# Interface variants of a minibinder against an LprI domain protein

The starting design is a 77-residue minibinder that lays two helices against a lysozyme inhibitor LprI N-terminal domain-containing protein from Hyphomicrobiales. All structures and outcomes described here are predicted by computation, and none has been measured in a laboratory.

Target sequence: MMPRRAILTMVTAIALASASGAAWAGDYAPLNCHKASSPAEKTICSSYPLGQSEARMATLFSVATSLVAMGQRGDIQDAQRNWLASRDACGKDIGCLDAAYQRRIGALNNVIANIASHGPY

Starting design: GYSPKEEYEIAKKKAIKKLKKYVKANGKSKEAKKIAKEILKRLLEELSELLGYNPKPEGYSEEELEEMFKEIESDDD

In silico complex, binder last:
């Protein structure tokens, strides 16, 4: 019998939910700004151009994952996860955040363009 | 794979569905609807370019965009 209370404590520690008491972000942000938790997300919610980029990126991601085969869908999802981490590393730096969105939007557009030219391969 | 027309229609339906969820998450405000229509218009223009299929060579009017978005909203009812 090896009851590991440290294991249970680690599980409960994940409930560090983003308890943001933040007021409204503008209705223009595409992100659910009532639940924005990271400094990057809060900055995006307070910047109209970044909010527009977020909504566009999220829509392109949904489109790209809908058009490709299952294996490529996983790759796109993995890239999204890695990109989100890179975006969040920008913190409150608006220039860094904008560059991150331009890179991801470009990558998703390339995925869709490859489908149009001859299928994903 | 899908033909260009099929890819366009699939992508359009997915985009409208995603933007409908965005509008609901933002309280169906006029501002959220305006953003959703703007994104949809730009996306449809880009899809036409990328897929080589353009059902609206004259572009979408504001009224046409409103109708597409409104149709999706009534499916929620």
């Amino acid at each position: 019998m090896m009851p590991r209370r440290a294991i249970l404590t680690m599980v409960t520690a994940i409930a560090l939910a983003s308890a943001s008491g933040a007021a409204w972000a503008g209705d223009y942000a595409p992100l659910n700004c009532h639940k924005a938790s990271s400094p990057a997300e809060k900055t995006i919610c307070s910047s109209y151009p970044l909010g527009q980029s977020e909504a566009r990126m999220a829509t392109l991601f949904s489109v790209a994952t809908s058009l490709v085969a299952m294996g490529q869908r996983g790759d796109i999802q993995d890239a999204q996860r890695n990109w989100l981490a890179s975006r969040d590393a920008c913190g409150k730096d608006i220039g860094c955040l904008d560059a991150a969105y331009q890179r991801r939007i470009g990558a998703l557009n390339n995925v869709i363009a490859n489908i149009a030219s001859h299928g994903p391969y | 794979g899908y033909s260009p027309k099929e890819e366009y229609e699939i992508a359009k339906k997915k985009a409208i569905k995603k933007l409908k969820k965005y509008v609901k998450a933002n309280g169906k405000s006029k501002e959220a609807k305006k953003i959703a229509k703007e994104i949809l218009k730009r996306l449809l223009e880009e899809l036409s370019e990328l897929l080589g299929y353009n059902p609206k060579p004259e572009g979408y009017s504001e009224e046409e965009l409103e109708e597409m978005f409104k149709e999706i909203e009534s499916d929620d009812d």

The binder's first helix runs along the target's Ala58, Thr59, Ser62, Val63, Ser66 and Leu67 and reaches the loop around Pro30. Its second helix meets the target's Tyr28, Gln52, Ala55 and Arg56, then a nonpolar patch formed by Ile112, Ala113 and Ala116. Each round makes one or two replacements in the current lead, which is initially the starting design.

## Round 1: Leucine in place of Glu46

Leucine replaces the binder's Glu46, which forms a salt bridge from the second helix to target Arg56. The variant is inferior by the score and has no reliable modelled pose. Leucine cannot pair with a positive charge, so the lost bridge is the likely cost.

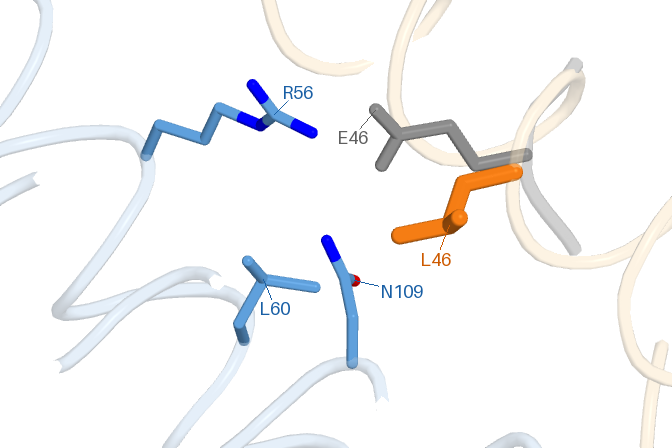
Leucine (orange) in place of Glu46 (gray), overlaid on the lead's pose, with target Arg56, Leu60 and Asn109 in blue. These views use one predicted model apiece and draw its polar contacts as dashes; the discussion ignores those that don't recur across predictions.

## Round 2: Valine in place of Glu31, leucine in place of Glu46

The same replacement of the salt-bridging Glu46 is paired with valine in place of Glu31, a second-helix residue resting on target Tyr28. By the score, the pair is inferior. Its placement is uncertain, and the valine evidently does not make up for the change at position 46.

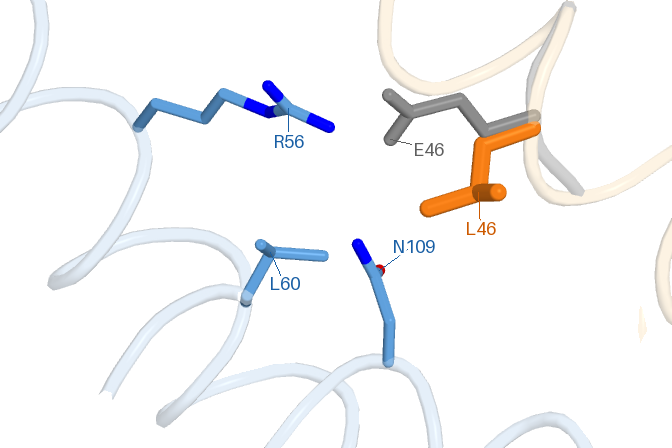
Leucine in place of Glu46, superimposed on the lead's pose near target Arg56, Leu60 and Asn109.

## Round 3: Tryptophan in place of Glu38, methionine in place of Leu51

In the binder's second helix, Glu38 hydrogen-bonds to target Gln52 and Leu51 lies against target Ala116. Replacing them with tryptophan and methionine is inferior by the score, and no dependable pose emerges. A bulky ring may disrupt the polar contact, although the two effects cannot be separated.

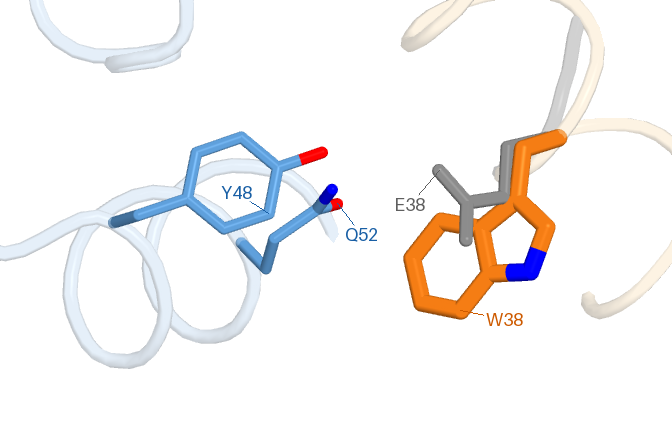
Tryptophan in place of Glu38, laid onto the lead's pose beside target Tyr48 and Gln52.

## Round 4: Tryptophan in place of Ile35, tyrosine in place of Leu43

Aromatic side chains enter the second helix at Ile35, which contacts target Tyr28, and Leu43, which grazes target Thr59, Leu60 and Val63. The result is inferior by the score and cannot be placed with confidence. One or both rings may be too large for the space available.

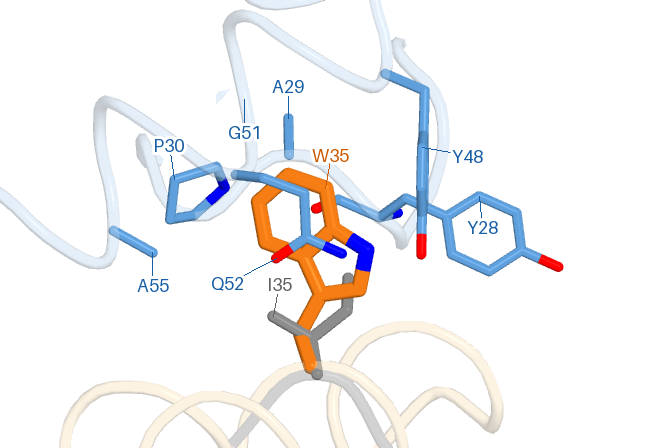
Tryptophan in place of Ile35, overlaid on the lead's pose near target Tyr28, Tyr48 and Gln52.

## Round 5: Leucine in place of Lys18, tryptophan in place of Glu31

Leucine replaces Lys18, which lies across target Ala58, Thr59 and Ser62 from the first helix, while tryptophan replaces Glu31 beside target Tyr28. This combination is inferior by the score. Its contacts are unresolved, so neither replacement can be singled out.

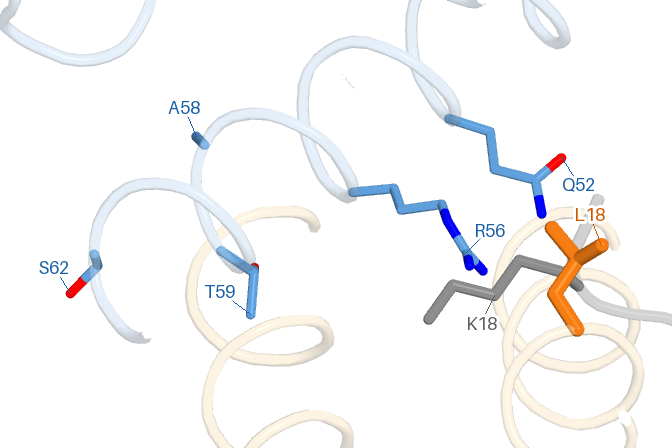
Leucine in place of Lys18, with target residues including Ala58, Thr59 and Ser62.

## Round 6: Isoleucine in place of Tyr22, aspartate in place of Glu46

Tyr22, on the binder's first helix, leans on target Ala29 and Pro30. It becomes isoleucine, and Glu46, the partner of target Arg56, becomes aspartate. The variant is inferior by the score and lacks a trustworthy pose. Either the missing ring or aspartate's shorter reach could contribute.

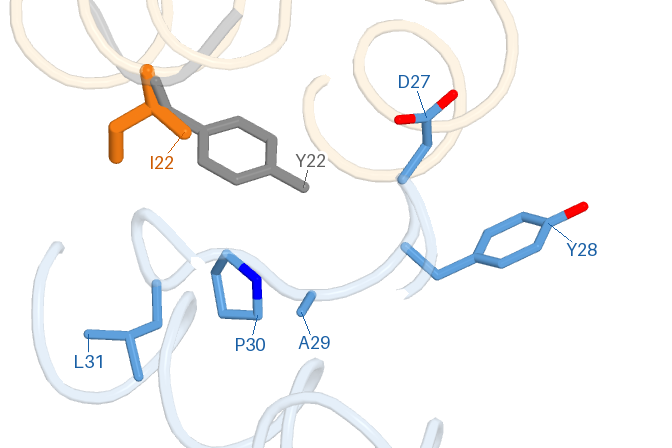
Isoleucine in place of Tyr22, superimposed on the lead's pose beside target Tyr28, Ala29 and Pro30.

## Round 7: Isoleucine in place of Tyr22

Isoleucine alone now replaces the binder's Tyr22 against target Ala29 and Pro30. It is inferior by the score, again without a settled pose. This replacement is therefore unfavorable in itself, perhaps because a short, branched side chain cannot supply the reach and flat surface of a ring.

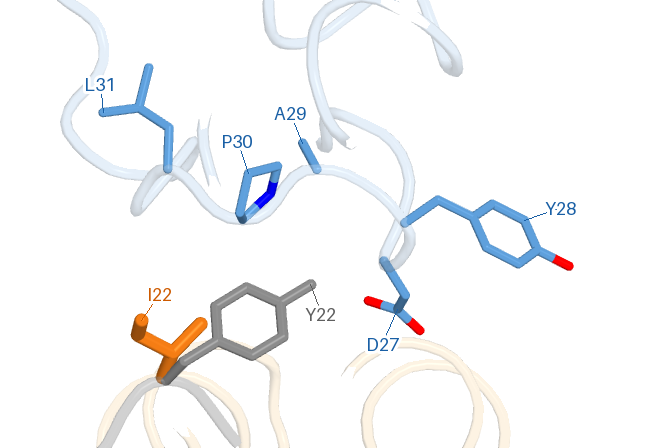
Isoleucine in place of Tyr22, laid onto the lead's pose along target Asp27 through Leu31.

## Round 8: Valine in place of Tyr22, isoleucine in place of Leu43

Valine replaces the loop-facing Tyr22, and isoleucine replaces Leu43, which lightly contacts target Thr59, Leu60 and Val63. The score marks the pair as inferior, and its position is unclear. Ring loss may again matter, and both new residues branch near the backbone, which tends to suit helices less well.

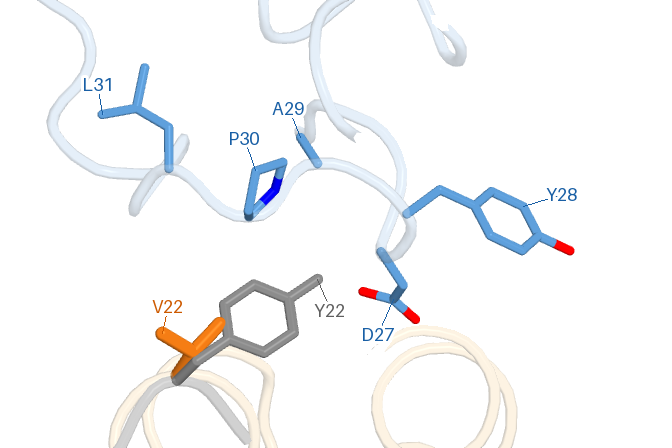
Valine in place of Tyr22, overlaid on the lead's pose near target Ala29 and Pro30.

## Round 9: Isoleucine in place of Ala11, lysine in place of Tyr22

Both replacements fall in the first helix, where Ala11 sits against target Val63 and Tyr22 against target Ala29 and Pro30. The variant is inferior by the score, so the starting design remains the current lead. With no reliable pose, crowding at position 11 and ring loss at position 22 are only possible explanations.

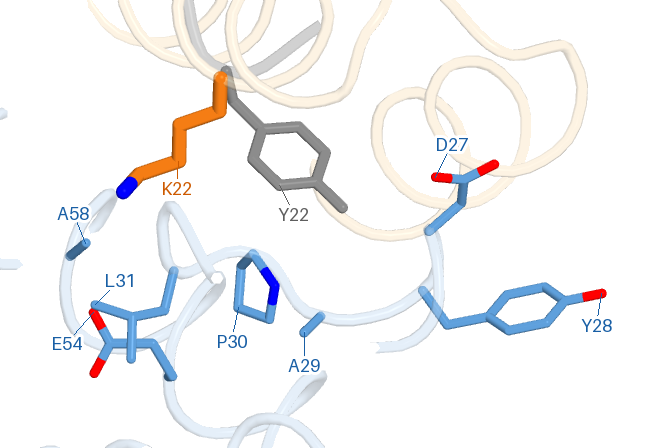
Lysine in place of Tyr22, superimposed on the lead's pose near target Ala29, Pro30 and Glu54.

## Round 10: Glutamate in place of Arg42

The binder's Arg42, in the second helix, lies against target Arg56, bringing two positive charges together. Glutamate at this position is superior by the score and is carried forward.

Glu42 forms a salt bridge with target Arg56, and turning repulsion into attraction probably explains the gain. Elsewhere, binder Leu43 settles onto target Thr59, while binder Tyr22 and Leu51 lose their packing against target Pro30 and Ala116, respectively.

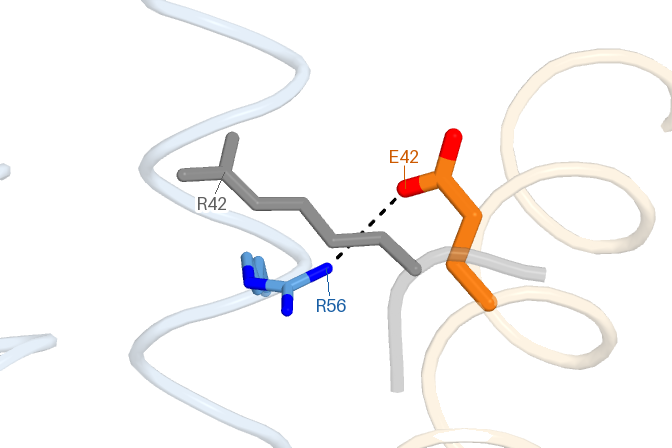
Glutamate in place of Arg42, beside target Arg56.

## Round 11: Tryptophan in place of Leu51

Tryptophan replaces Leu51, which in the current lead only brushes target Ile112 and Ala116. This variant is far inferior by the score and yields no dependable complex. The light contact of leucine apparently does not mean there is room for a large ring.

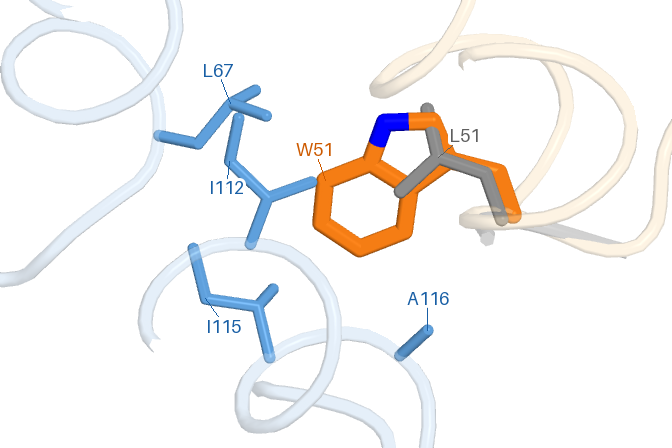
Tryptophan in place of Leu51, laid onto the lead's pose near target Leu67, Ile112, Ile115 and Ala116.

## Round 12: Phenylalanine in place of Tyr22, isoleucine in place of Leu47

Phenylalanine replaces Tyr22, now resting on target Ala55, and isoleucine replaces Leu47, a second-helix residue at the fringe of target Val63 and Ile112. The variant is about level by the score and is not adopted.

The pose shifts, with Phe22 keeping the contact to target Ala55 and Ile47 meeting target Val63. The ring at position 22 may matter more than its hydroxyl, although the two replacements could offset each other.

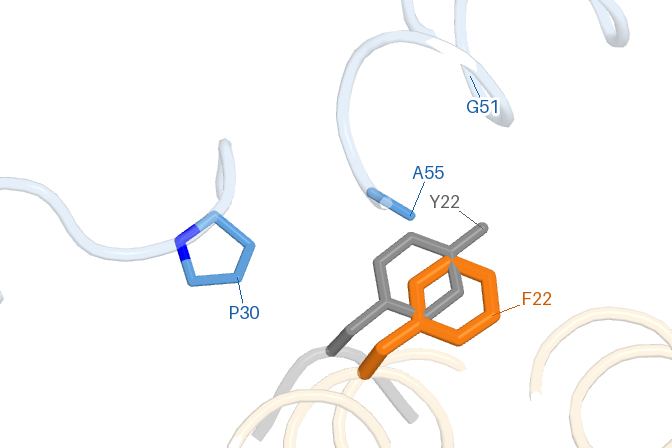
Phenylalanine in place of Tyr22, with target Pro30, Gly51 and Ala55.

## Round 13: Proline in place of Leu43

Leu43, within the binder's second helix, fits against target Thr59 and Leu60. With proline there, the design is far inferior by the score and has no well-defined pose. Proline lacks the backbone hydrogen needed for helical hydrogen bonding, so it probably distorts the helix as well as removing nonpolar contact.

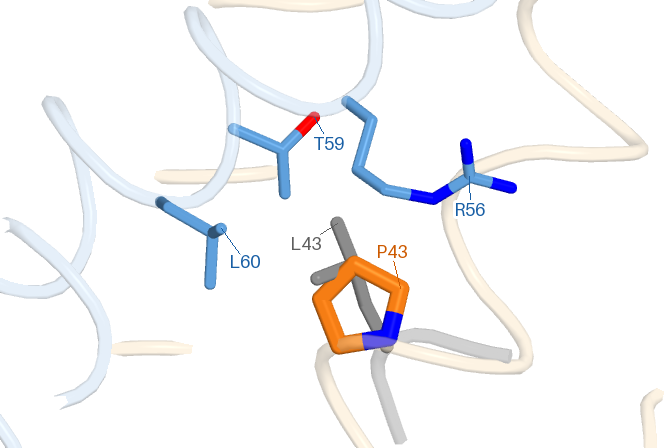
Proline in place of Leu43, near target Arg56, Thr59 and Leu60.

## Round 14: Glycine in place of Ala11, arginine in place of Lys14

In the first helix, glycine replaces Ala11 against target Val63, and arginine replaces Lys14 against target Ser66. By the score this pair is inferior, with uncertain placement. Glycine removes a contacting methyl group and may loosen the helix, but the bulkier arginine could also contribute.

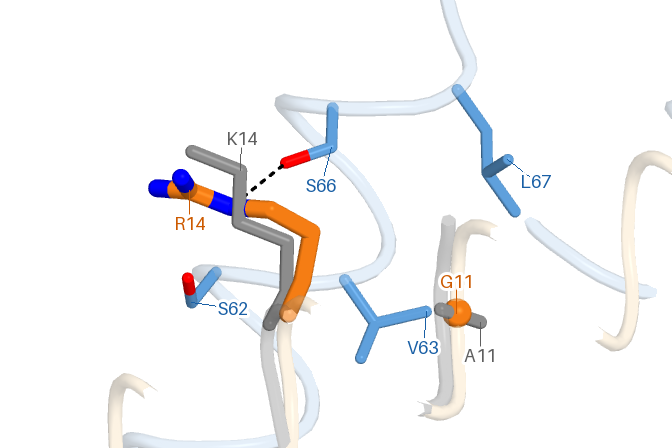
Arginine in place of Lys14 and glycine in place of Ala11, with target Ser62, Val63, Ser66 and Leu67.

## Round 15: Leucine in place of Ile35

The binder's Ile35, which in the current lead nestles against target Tyr48 and Gln52, becomes leucine. The replacement is far inferior by the score, and no convincing pose results. Because the two side chains are nonpolar isomers, the site appears sensitive to shape and to where the chain branches.

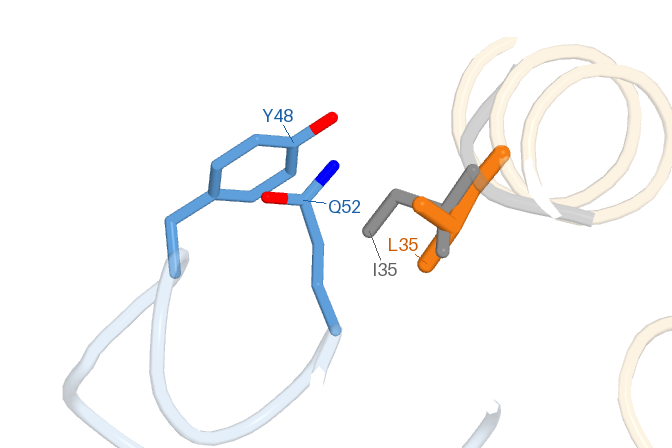
Leucine in place of Ile35, beside target Tyr48 and Gln52.

## Round 16: Leucine in place of Tyr2, methionine in place of Glu7

Leucine replaces Tyr2, a loop residue with no consistent target contact, and methionine replaces Glu7, a first-helix residue that skims target Leu67 and Ile115. Together they are superior by the score, and both enter the current lead.

Met7 lies against target Leu67 and Ala116, while Leu2 still finds no lasting partner. Binder Lys14 gains contact with target Ser62, and binder Leu19 with target Thr59. A flexible nonpolar chain plausibly suits this patch better than a charged one, but neither replacement is tested alone.

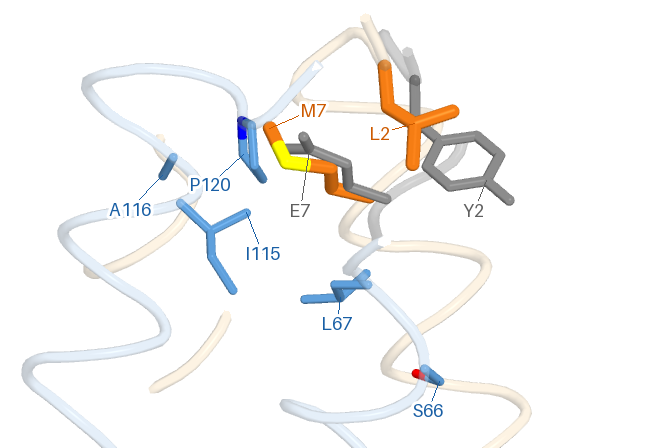
Methionine in place of Glu7 and leucine in place of Tyr2, with target residues including Leu67, Ile115 and Ala116.

## Round 17: Threonine in place of Lys18

The binder's Lys18 now contacts target Pro30, Thr59 and Ser62 and hydrogen-bonds to that serine. Threonine in its place is far superior by the score and is kept.

Thr18 retains the hydrogen bond and fits against target Ala58, Thr59 and Ser62. Binder Lys21 and Tyr22 gain contact with target Pro30, and binder Ala25 with target Asn32. Packing is lost between binder Leu19 and target Thr59, and between binder Leu47 and target Ile112. The shorter side chain probably lets the first helix approach the target loop while still giving the serine a polar partner.

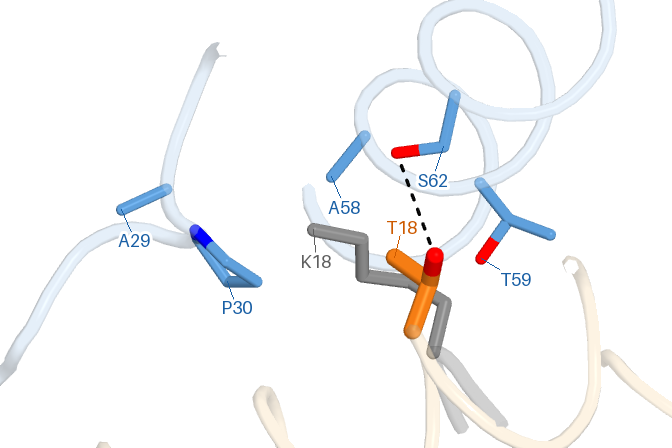
Threonine in place of Lys18, with target Ala29, Pro30, Ala58, Thr59 and Ser62.

## Round 18: Asparagine in place of Leu19, tryptophan in place of Lys34

Asparagine replaces first-helix Leu19, in marginal contact with target Ala55 and Thr59, and tryptophan replaces second-helix Lys34, which just reaches target Tyr48. The variant is inferior by the score and is set aside.

Asn19 hydrogen-bonds to target Thr59, while Trp34 stays at the edge of target Tyr48. Binder Leu43, Leu47 and Leu50 gain contacts with target Arg56, Val63 and Ala113, respectively. These added contacts do not explain the decline.

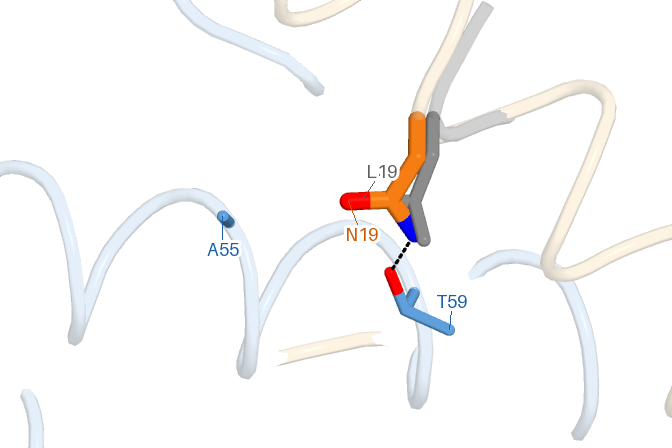
Asparagine in place of Leu19, near target Ala55 and Thr59.

## The final design

The best design overall comes from round 17 and carries leucine in place of Tyr2, methionine in place of Glu7, threonine in place of Lys18 and glutamate in place of Arg42. It is far superior to the starting design by the score, and its interface is predicted with confidence.

Final design: GLSPKEMYEIAKKKAIKTLKKYVKANGKSKEAKKIAKEILKELLEELSELLGYNPKPEGYSEEELEEMFKEIESDDD

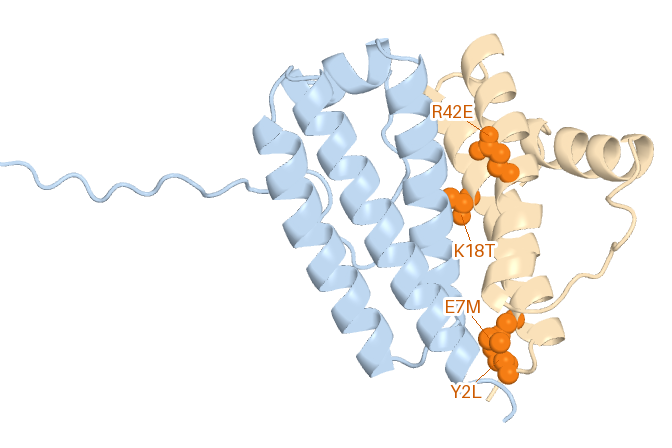
The whole final complex, with the target in pale blue, the binder in pale orange and the side chains that differ from the start as orange spheres.

## What this target wants from a binder

Along the binder's first helix, the predictions favor a short polar side chain at position 18, where threonine bonds to target Ser62, and an aromatic ring at position 22 against target Pro30 and Ala55. Nonpolar Met7, Ile10 and Ala11 cover the target's Leu67 and Val63, although the benefit of Met7 is seen only alongside Leu2. Binder Lys14 lies across target Ser62, Val63 and Ser66, while binder Ala25 through Gly27 meet the target loop from Asn32 to His34.

Along the second helix, they favor glutamates at positions 42 and 46 to pair with target Arg56, isoleucine at 35 against target Tyr48, Gly51 and Gln52, and leucine at 43 against target Thr59 and Leu60. Binder Glu38 hydrogen-bonds to target Tyr48 and Gln52, and binder Leu50 and Leu51 cover target Ile112.

The predictions disfavor a positive charge at binder position 42, leucine at 35 or 46, isoleucine at 22, proline at 43 and tryptophan at 51. Every other variant that adds tryptophan also falls behind, though each carries a second replacement. Overall, the modelled interface favors matched charge and closely fitting shape over added bulk.